# Tuning a nanobody against a Paenibacillus phosphopantetheine-binding protein

The target is a phosphopantetheine-binding protein from Paenibacillus, or possibly one domain of it: MSYYEVVCRLVKEELEDRIEKDYIFSGEENLVDDLQFDSIMILQLIIKLEDEFQITIEDDELEPKLFENVKILTDFVNLKKA

The starting binder is a 122-residue nanobody: EVQLLESGGGEVQPGGSLRLSCAASGFSISPNMNSWYRQAPGKQREWVSVIMPSGVTLYAESVKGRFTISRDNAKNTLYLQMSSLRAEDTAVYYCTSIDYQRGPGYTYSEYWGQGTLVTVKP

Co-folded model of the target and the binder:
Amino acid sequence: MSYYEVVCRLVKEELEDRIEKDYIFSGEENLVDDLQFDSIMILQLIIKLEDEFQITIEDDELEPKLFENVKILTDFVNLKKA
Amino acid sequence: EVQLLESGGGEVQPGGSLRLSCAASGFSISPNMNSWYRQAPGKQREWVSVIMPSGVTLYAESVKGRFTISRDNAKNTLYLQMSSLRAEDTAVYYCTSIDYQRGPGYTYSEYWGQGTLVTVKP
């Protein structure tokens, strides 16, 4: 499974019943504005990403751009793995 | 005793401004994720903004450019500066603080205030 597919799965897990299980992201959905992530969902997503990819995400790296879409989030994961 | 206590709510005209305060006691807000939520009559509670321990801020689209979250760690107080207020901003505003630990056995505790009413006259 690609990093992109894994990131999308983790984001879907936070959405639970709010999204169809087989929904395919366009890749342009803003996590905060379109998917309505709140503070708990942000925290849980960060922890999921750290555990899944074995990376450390510093609090100062959690800028608004990171949550613009799953493509940008995936690029961030690729950068941390490098 | 852990407590969050909001103040600063009231009635205001459209286009007006208010500053909400949230004083924390029994714990320090500086290492926490600190947020504002609001709930309008008959609606579900809505996330407004968060300030991360680092100072990074995020906002709901409905309030971007009009609301500013901030904190004063020395006063152990969270703030919400609201400007360009609209009728749809009428709600009870709640502050929250999430005390969390990362790593194996990840846990968190979420603390809530009692709320402060903001009424923007039609």

The site is mostly helical. Target residues I40, I42, L43, I47, L62, P64 and F67 offer nonpolar surface, S39 offers a hydroxyl, and D33, D38, E50, D59 and E63 add negative charge. The nanobody meets it with its three CDR loops and part of its framework. Numbering is sequential along each chain, with no antibody scheme.

Every structure and outcome here is a computer prediction of binding, based on how a model rates the interface, and none is measured. Each variant is built on the running best, and its substitutions are kept only if it improves on that design.

Variant 1. Y100V and E110L change CDR3, where Y100 rests on target L43 and hydrogen-bonds to target D59, and E110 touches target I40. The model finds this variant less likely to bind. V100 still meets L43 but has no hydroxyl for D59, and L110 only grazes I40, which also loses binder I98 and Y108. Either the missing bond or the poorer coverage could be responsible.

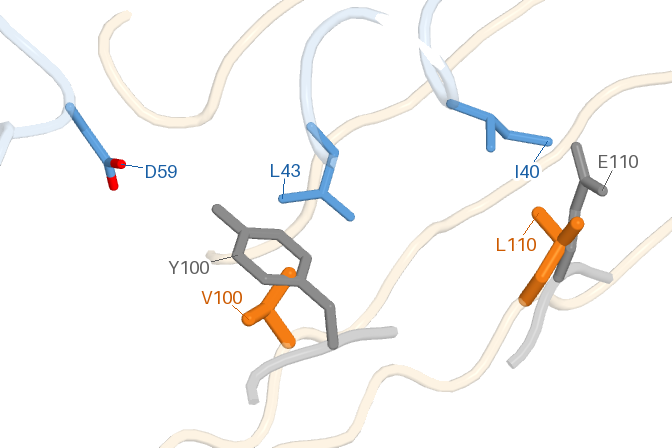
Y100V and E110L beside target I40, L43 and D59, with old side chains gray, new ones orange and target residues blue. Dashes in these pictures mark polar contacts in a single prediction; the text follows the consensus of the predictions, so the two can differ.

Variant 2. S35H replaces a CDR1 serine that hydrogen-bonds to target S39, and L58N replaces a CDR2 leucine lying against target P64 and F67. Binding becomes far less likely, by the model. The variant cannot be placed reliably, so its contacts are unknown. Histidine may crowd S39, and asparagine may be too polar for the leucine's patch.

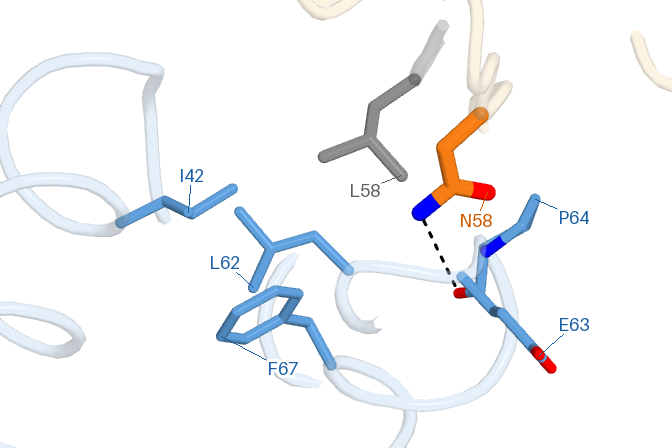
L58N with target I42, P64 and F67.

Variant 3. M52F and S54G both fall in CDR2. M52 touches target L62, while S54 meets target D59 and D60 and hydrogen-bonds to the D59 backbone. The pair is predicted to be less likely to bind. F52 adds target I42, but G54 hardly reaches D59. The ring may fit awkwardly, or the serine's contacts may matter in this version of the loop.

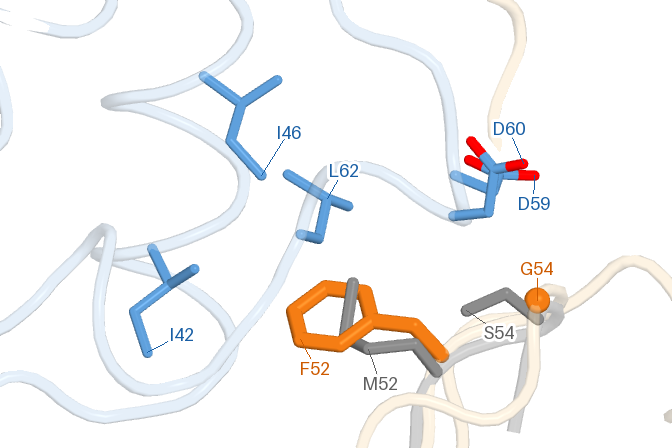
M52F and S54G with target I42, D59, D60 and L62.

Variant 4. S54H and L58H put histidines in CDR2, replacing the serine bonded to target D59 and the leucine on target P64 and F67. The model rates the result far less likely to bind. H54 touches D59 without the bond, binder Y100 loses its own bond to D59, and H58 merely brushes target V32. Uncovering the nonpolar patch is plausibly part of the cost.

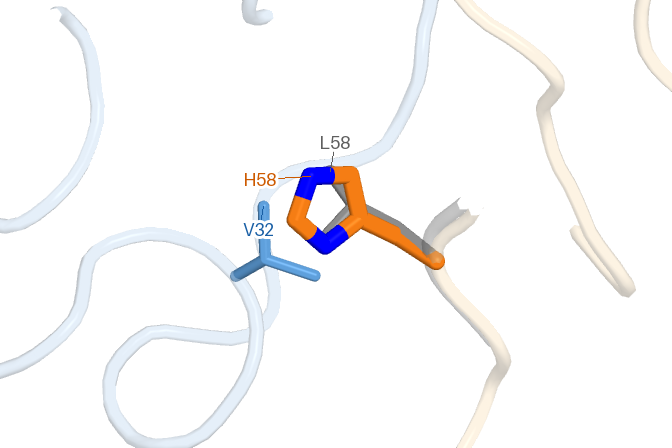
L58H near target V32, with the old binder laid onto the new pose.

Variant 5. S35Y and S54F swap aromatic rings for the serines that hydrogen-bond to target S39 and D59. By the model, this design is far less likely to bind, and no dependable structure emerges. Rings this large may not fit where a serine approaches the target closely.

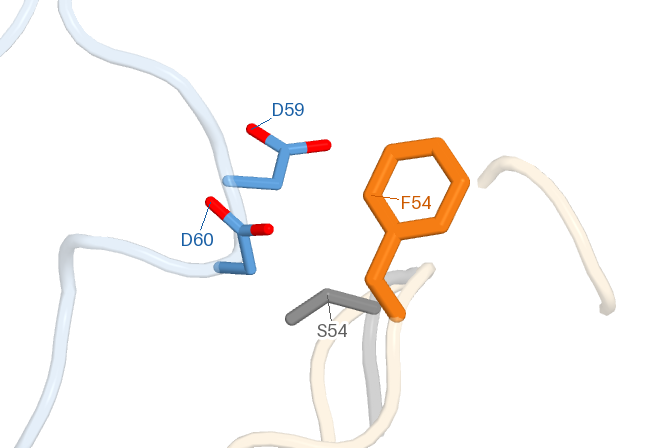
S54F near target D59 and D60, with the variant laid onto the earlier design's pose.

Variant 6. L58V shortens the side chain on target P64 and F67, and Y100M replaces the tyrosine on target L43 and D59. The predicted likelihood of binding falls sharply. V58 touches target V32 instead, and M100 keeps only L43. Binder Y108 gains a hydrogen bond to target Q44 but leaves I40. Position 58 may need leucine's reach as well as its oiliness, though the tyrosine's loss could also count.

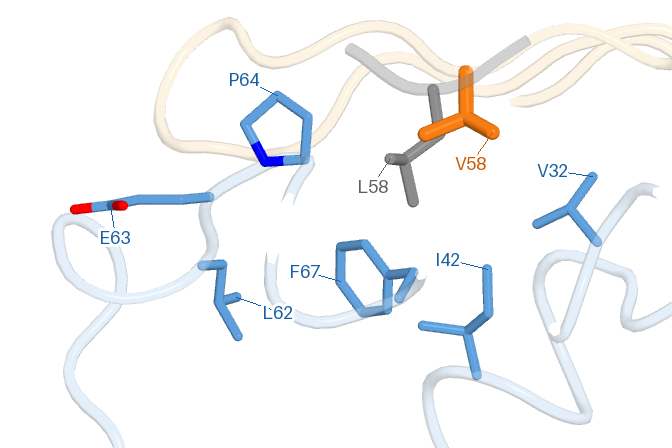
L58V with target V32, P64 and F67.

Variant 7. P53L and S54K alter neighboring CDR2 residues that both contact target D59. The variant comes out less likely to bind in the model. Both new residues still touch D59, and K54 also meets target D60, but the backbone hydrogen bond is gone and no salt bridge replaces it. Removing proline may also loosen the loop.

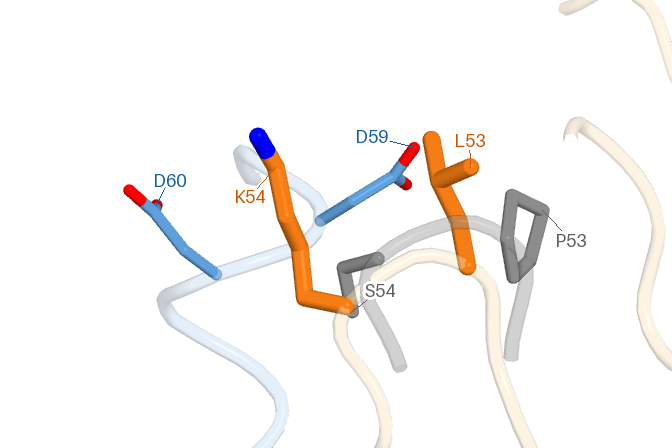
P53L and S54K with target D59 and D60.

Variant 8. V56M lengthens a CDR2 residue that touches target E63, and I98T shrinks a CDR3 residue on target S39 and I40. The model finds this variant more likely to bind, and it becomes the running best. M56 spreads across target L62, E63, P64 and F67, while T98 only skims I40 and L43. Elsewhere, binder M33 gains target I40, binder L58 gains target I42, and binder Y106 hydrogen-bonds to target Q44, although binder S54 loses its backbone bond. Fuller coverage of the nonpolar patch is a likely reason, but neither substitution is tested alone.

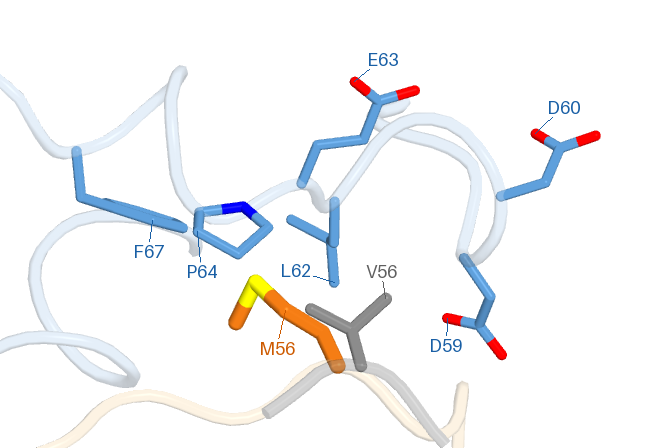
V56M with target L62, E63, P64 and F67.

Variant 9. N34M in CDR1 and Q101T in CDR3 change residues with no lasting hold on the target. Binding is more likely by the model, so both are carried forward. M34 still makes no consistent contact, and T101 just grazes target I47. The contacts do not explain the gain.

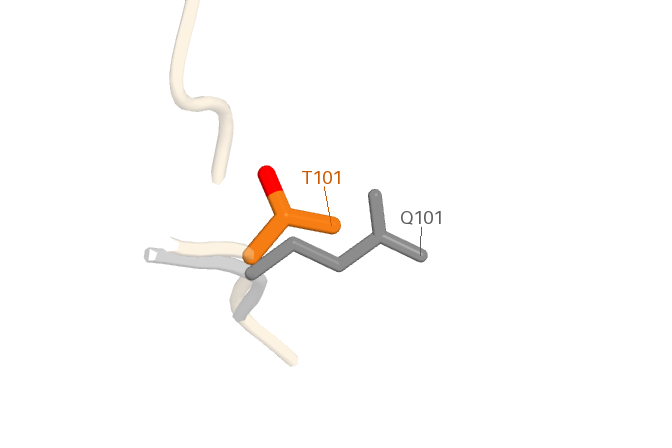
Q101T, with no target residue close enough to be drawn.

Variant 10. L58E and Y59R bring charges into CDR2, where L58 now sits on target I42 and P64, and Y59 brushes target V32 and D33. The model judges the variant far less likely to bind. R59 forms a salt bridge with D33, and binder E61 no longer sits close to that like charge, but E58 trades P64 for V32. The cost of a carboxylate against nonpolar surface probably outweighs the better charge pairing.

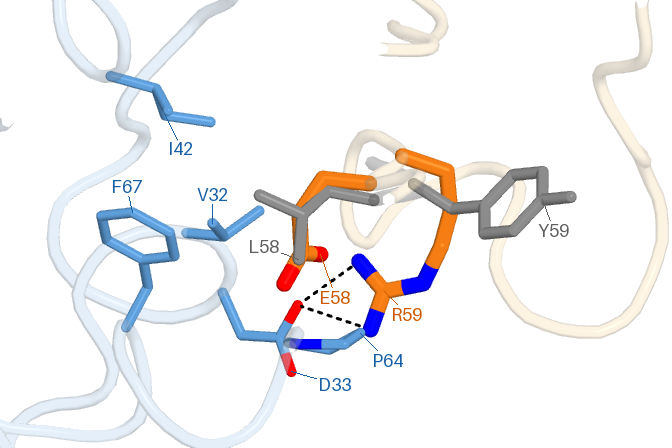
L58E and Y59R with target V32, D33, I42 and P64.

Variant 11. M33L changes a CDR1 residue on target S39, I40 and L43, and E110Q neutralizes a CDR3 residue at the edge of I40. The predicted chance of binding is about the same, so neither is kept. L33 gives up I40 while binder Q110 and T98 pick it up, which may amount to an even trade.

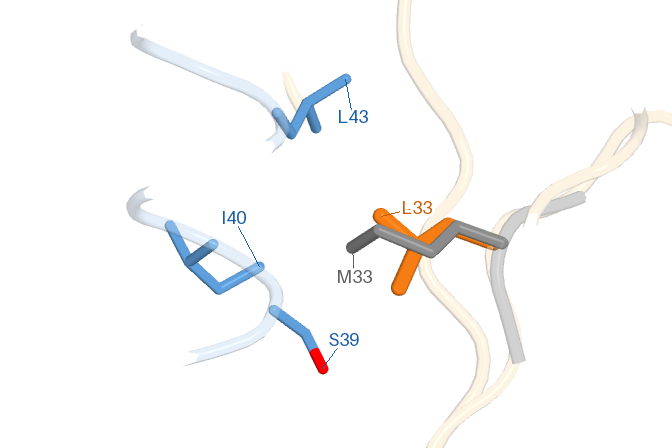
M33L with target S39, I40 and L43.

Variant 12. T98D and R102F change CDR3. T98 lightly touches target I40 and L43, while R102 forms salt bridges with target E50 and D59 and hydrogen-bonds to the target I57 backbone. This design is far less likely to bind, by the model, which settles on no clear arrangement. Phenylalanine cannot make arginine's polar interactions, and aspartate probably suits its nonpolar neighbors poorly.

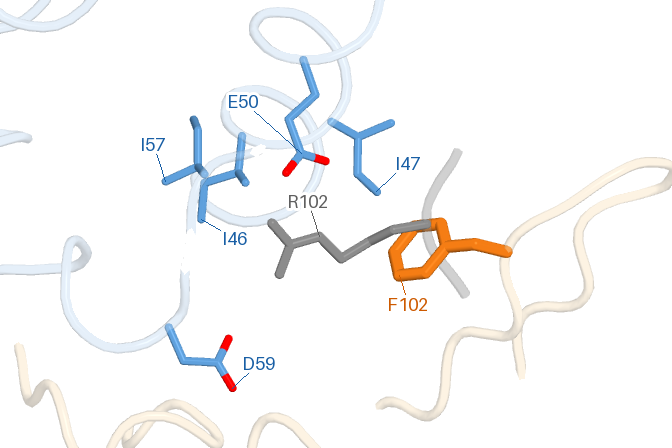
R102F near target E50, I57 and D59, with the variant laid onto the earlier design's pose.

Variant 13. S35Q enlarges the serine bonded to target S39, and M56Y replaces the methionine spanning target L62, E63, P64 and F67. Modelled binding becomes far less likely, and the structure is too uncertain to read. Glutamine may be too long for the serine's space, and tyrosine may follow the surface less well than flexible methionine.

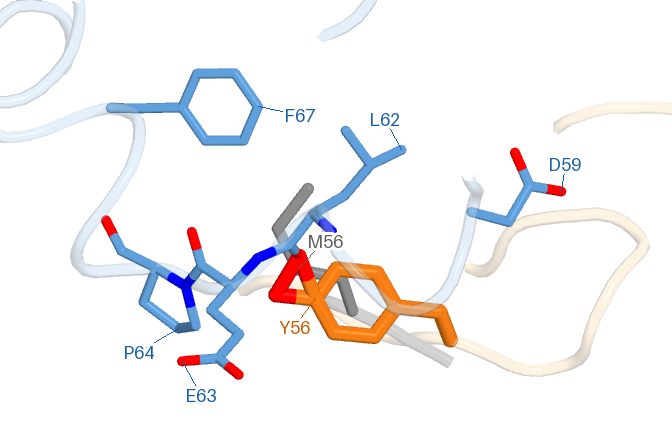
M56Y with target L62, E63, P64 and F67.

Variant 14. M33L is now paired with S54G. M33 lies on target S39, I40 and L43, and S54 leans on target D59. The model rates the pair more likely to bind, making it the running best. L33 keeps S39 and L43, binder T98 takes up I40, and G54 nearly lets go of D59. Glycine may be easier to accept than in variant 3 because the serine's backbone bond is already gone, but the contacts show no clear source for the gain.

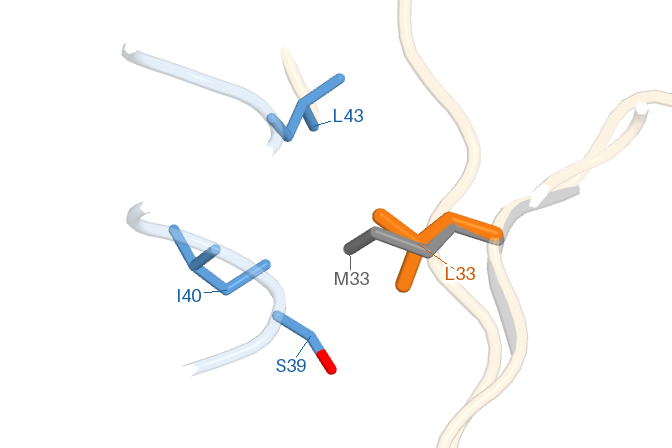
M33L beside target S39, I40 and L43.

Variant 15. L33M restores methionine where leucine touches target S39 and L43, and Y106A removes a CDR3 ring from target Q44 and I47. The model sees essentially no change, and the running best stands. M33 takes target I40 back from binder T98, A106 still touches I47, and binder Y108 gains L43 and Q44, perhaps making up for the missing ring.

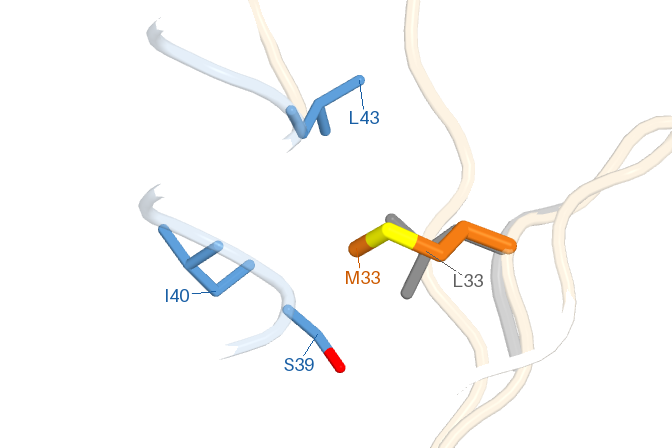
L33M with target S39, I40 and L43.

Variant 16. T98P and Y106T replace the CDR3 threonine on target I40 and the tyrosine on target Q44 and I47. By the model, binding is less likely. P98 touches target I40 and L43, but T106 has no stable contact, and binder R102 loses its links to target D59 and the I57 backbone. The substitutions may reshape the loop enough to displace the arginine.

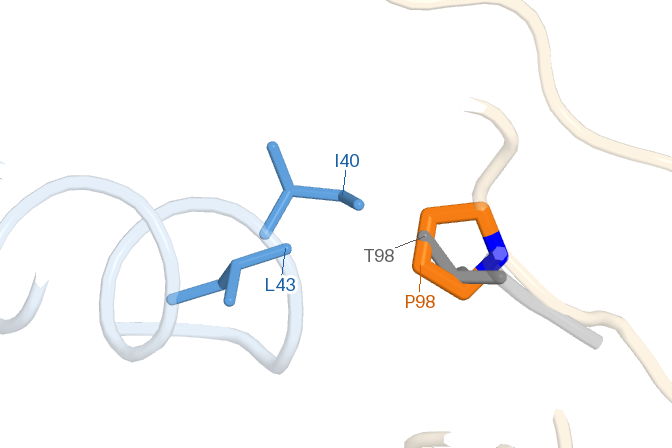
T98P with target I40 and L43.

Variant 17. P53Y and M56F add rings to CDR2, where P53 grazes target D59 and M56 covers target L62, E63, P64 and F67. The variant is predicted to be far less likely to bind. Yet F56 keeps the same partners, Y53 rests on D59, and the binder's G54 backbone hydrogen-bonds to D59, while binder L33 loses target S39. These contacts hardly explain so large a drop, though loop strain is possible.

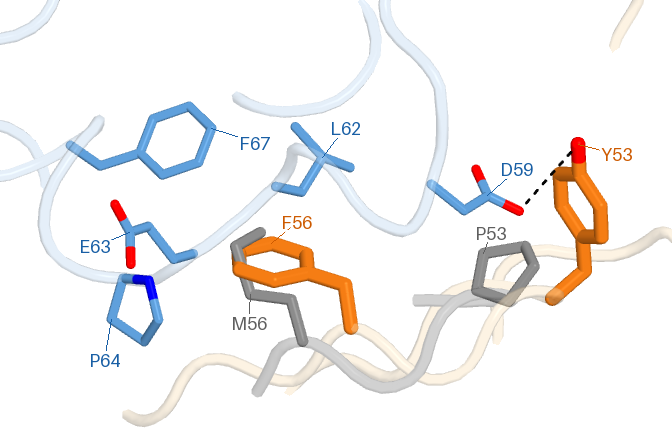
P53Y and M56F with target D59, L62, E63, P64 and F67.

Variant 18. S35G removes the hydroxyl bonded to target S39, and R102E reverses the charge paired with target E50 and D59. The model finds binding far less likely and gives no trustworthy placement. Repulsion between glutamate and the target's acids is a likely cause, and the missing hydroxyl may add to it.

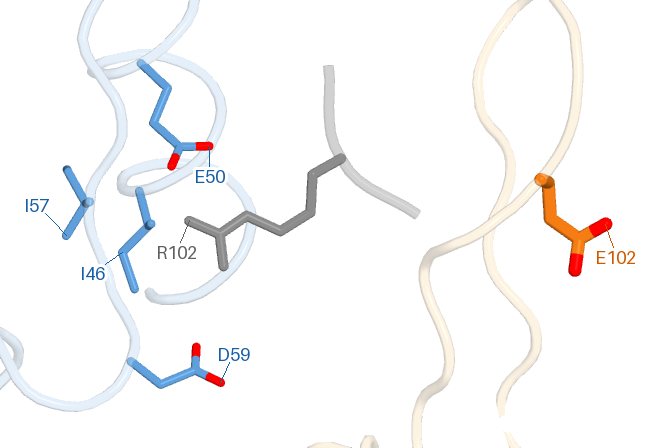
R102E near target E50, I57 and D59, with the variant laid onto the earlier design's pose.

The overall best is variant 14, which carries M33L, N34M, S54G, V56M, I98T and Q101T. By the model it is far more likely to bind than the starting nanobody, and its interface is predicted with confidence.

Its sequence is: EVQLLESGGGEVQPGGSLRLSCAASGFSISPNLMSWYRQAPGKQREWVSVIMPGGMTLYAESVKGRFTISRDNAKNTLYLQMSSLRAEDTAVYYCTSTDYTRGPGYTYSEYWGQGTLVTVKP

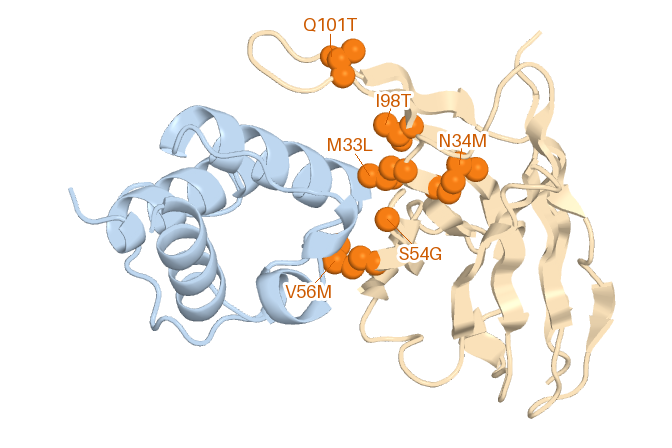
The final complex, with the target pale blue, the binder pale orange and side chains that differ from the start as orange spheres.

What does this target want from a binder? The predictions favor nonpolar side chains with reach in CDR2: methionine at 56 across target L62, E63, P64 and F67, and leucine at 58 on target I42 and P64. Around target S39, they favor a small serine at binder position 35, with framework W47 also hydrogen-bonding there and leucine or methionine at 33. Positive residues meet the target's acids, binder R102 pairing with E50 and D59, and binder K64 with D33. In CDR3, T98, Y100, Y106, Y108 and E110 cover the target helix from I40 to I47.

The predictions disfavor replacing binder S35 or R102, putting a shorter, polar or charged residue at 58, and adding rings at 53, 54 or 56. Every variant with one of those changes is far less likely to bind in the model, although each carries a second substitution, so the blame on any single position remains an inference.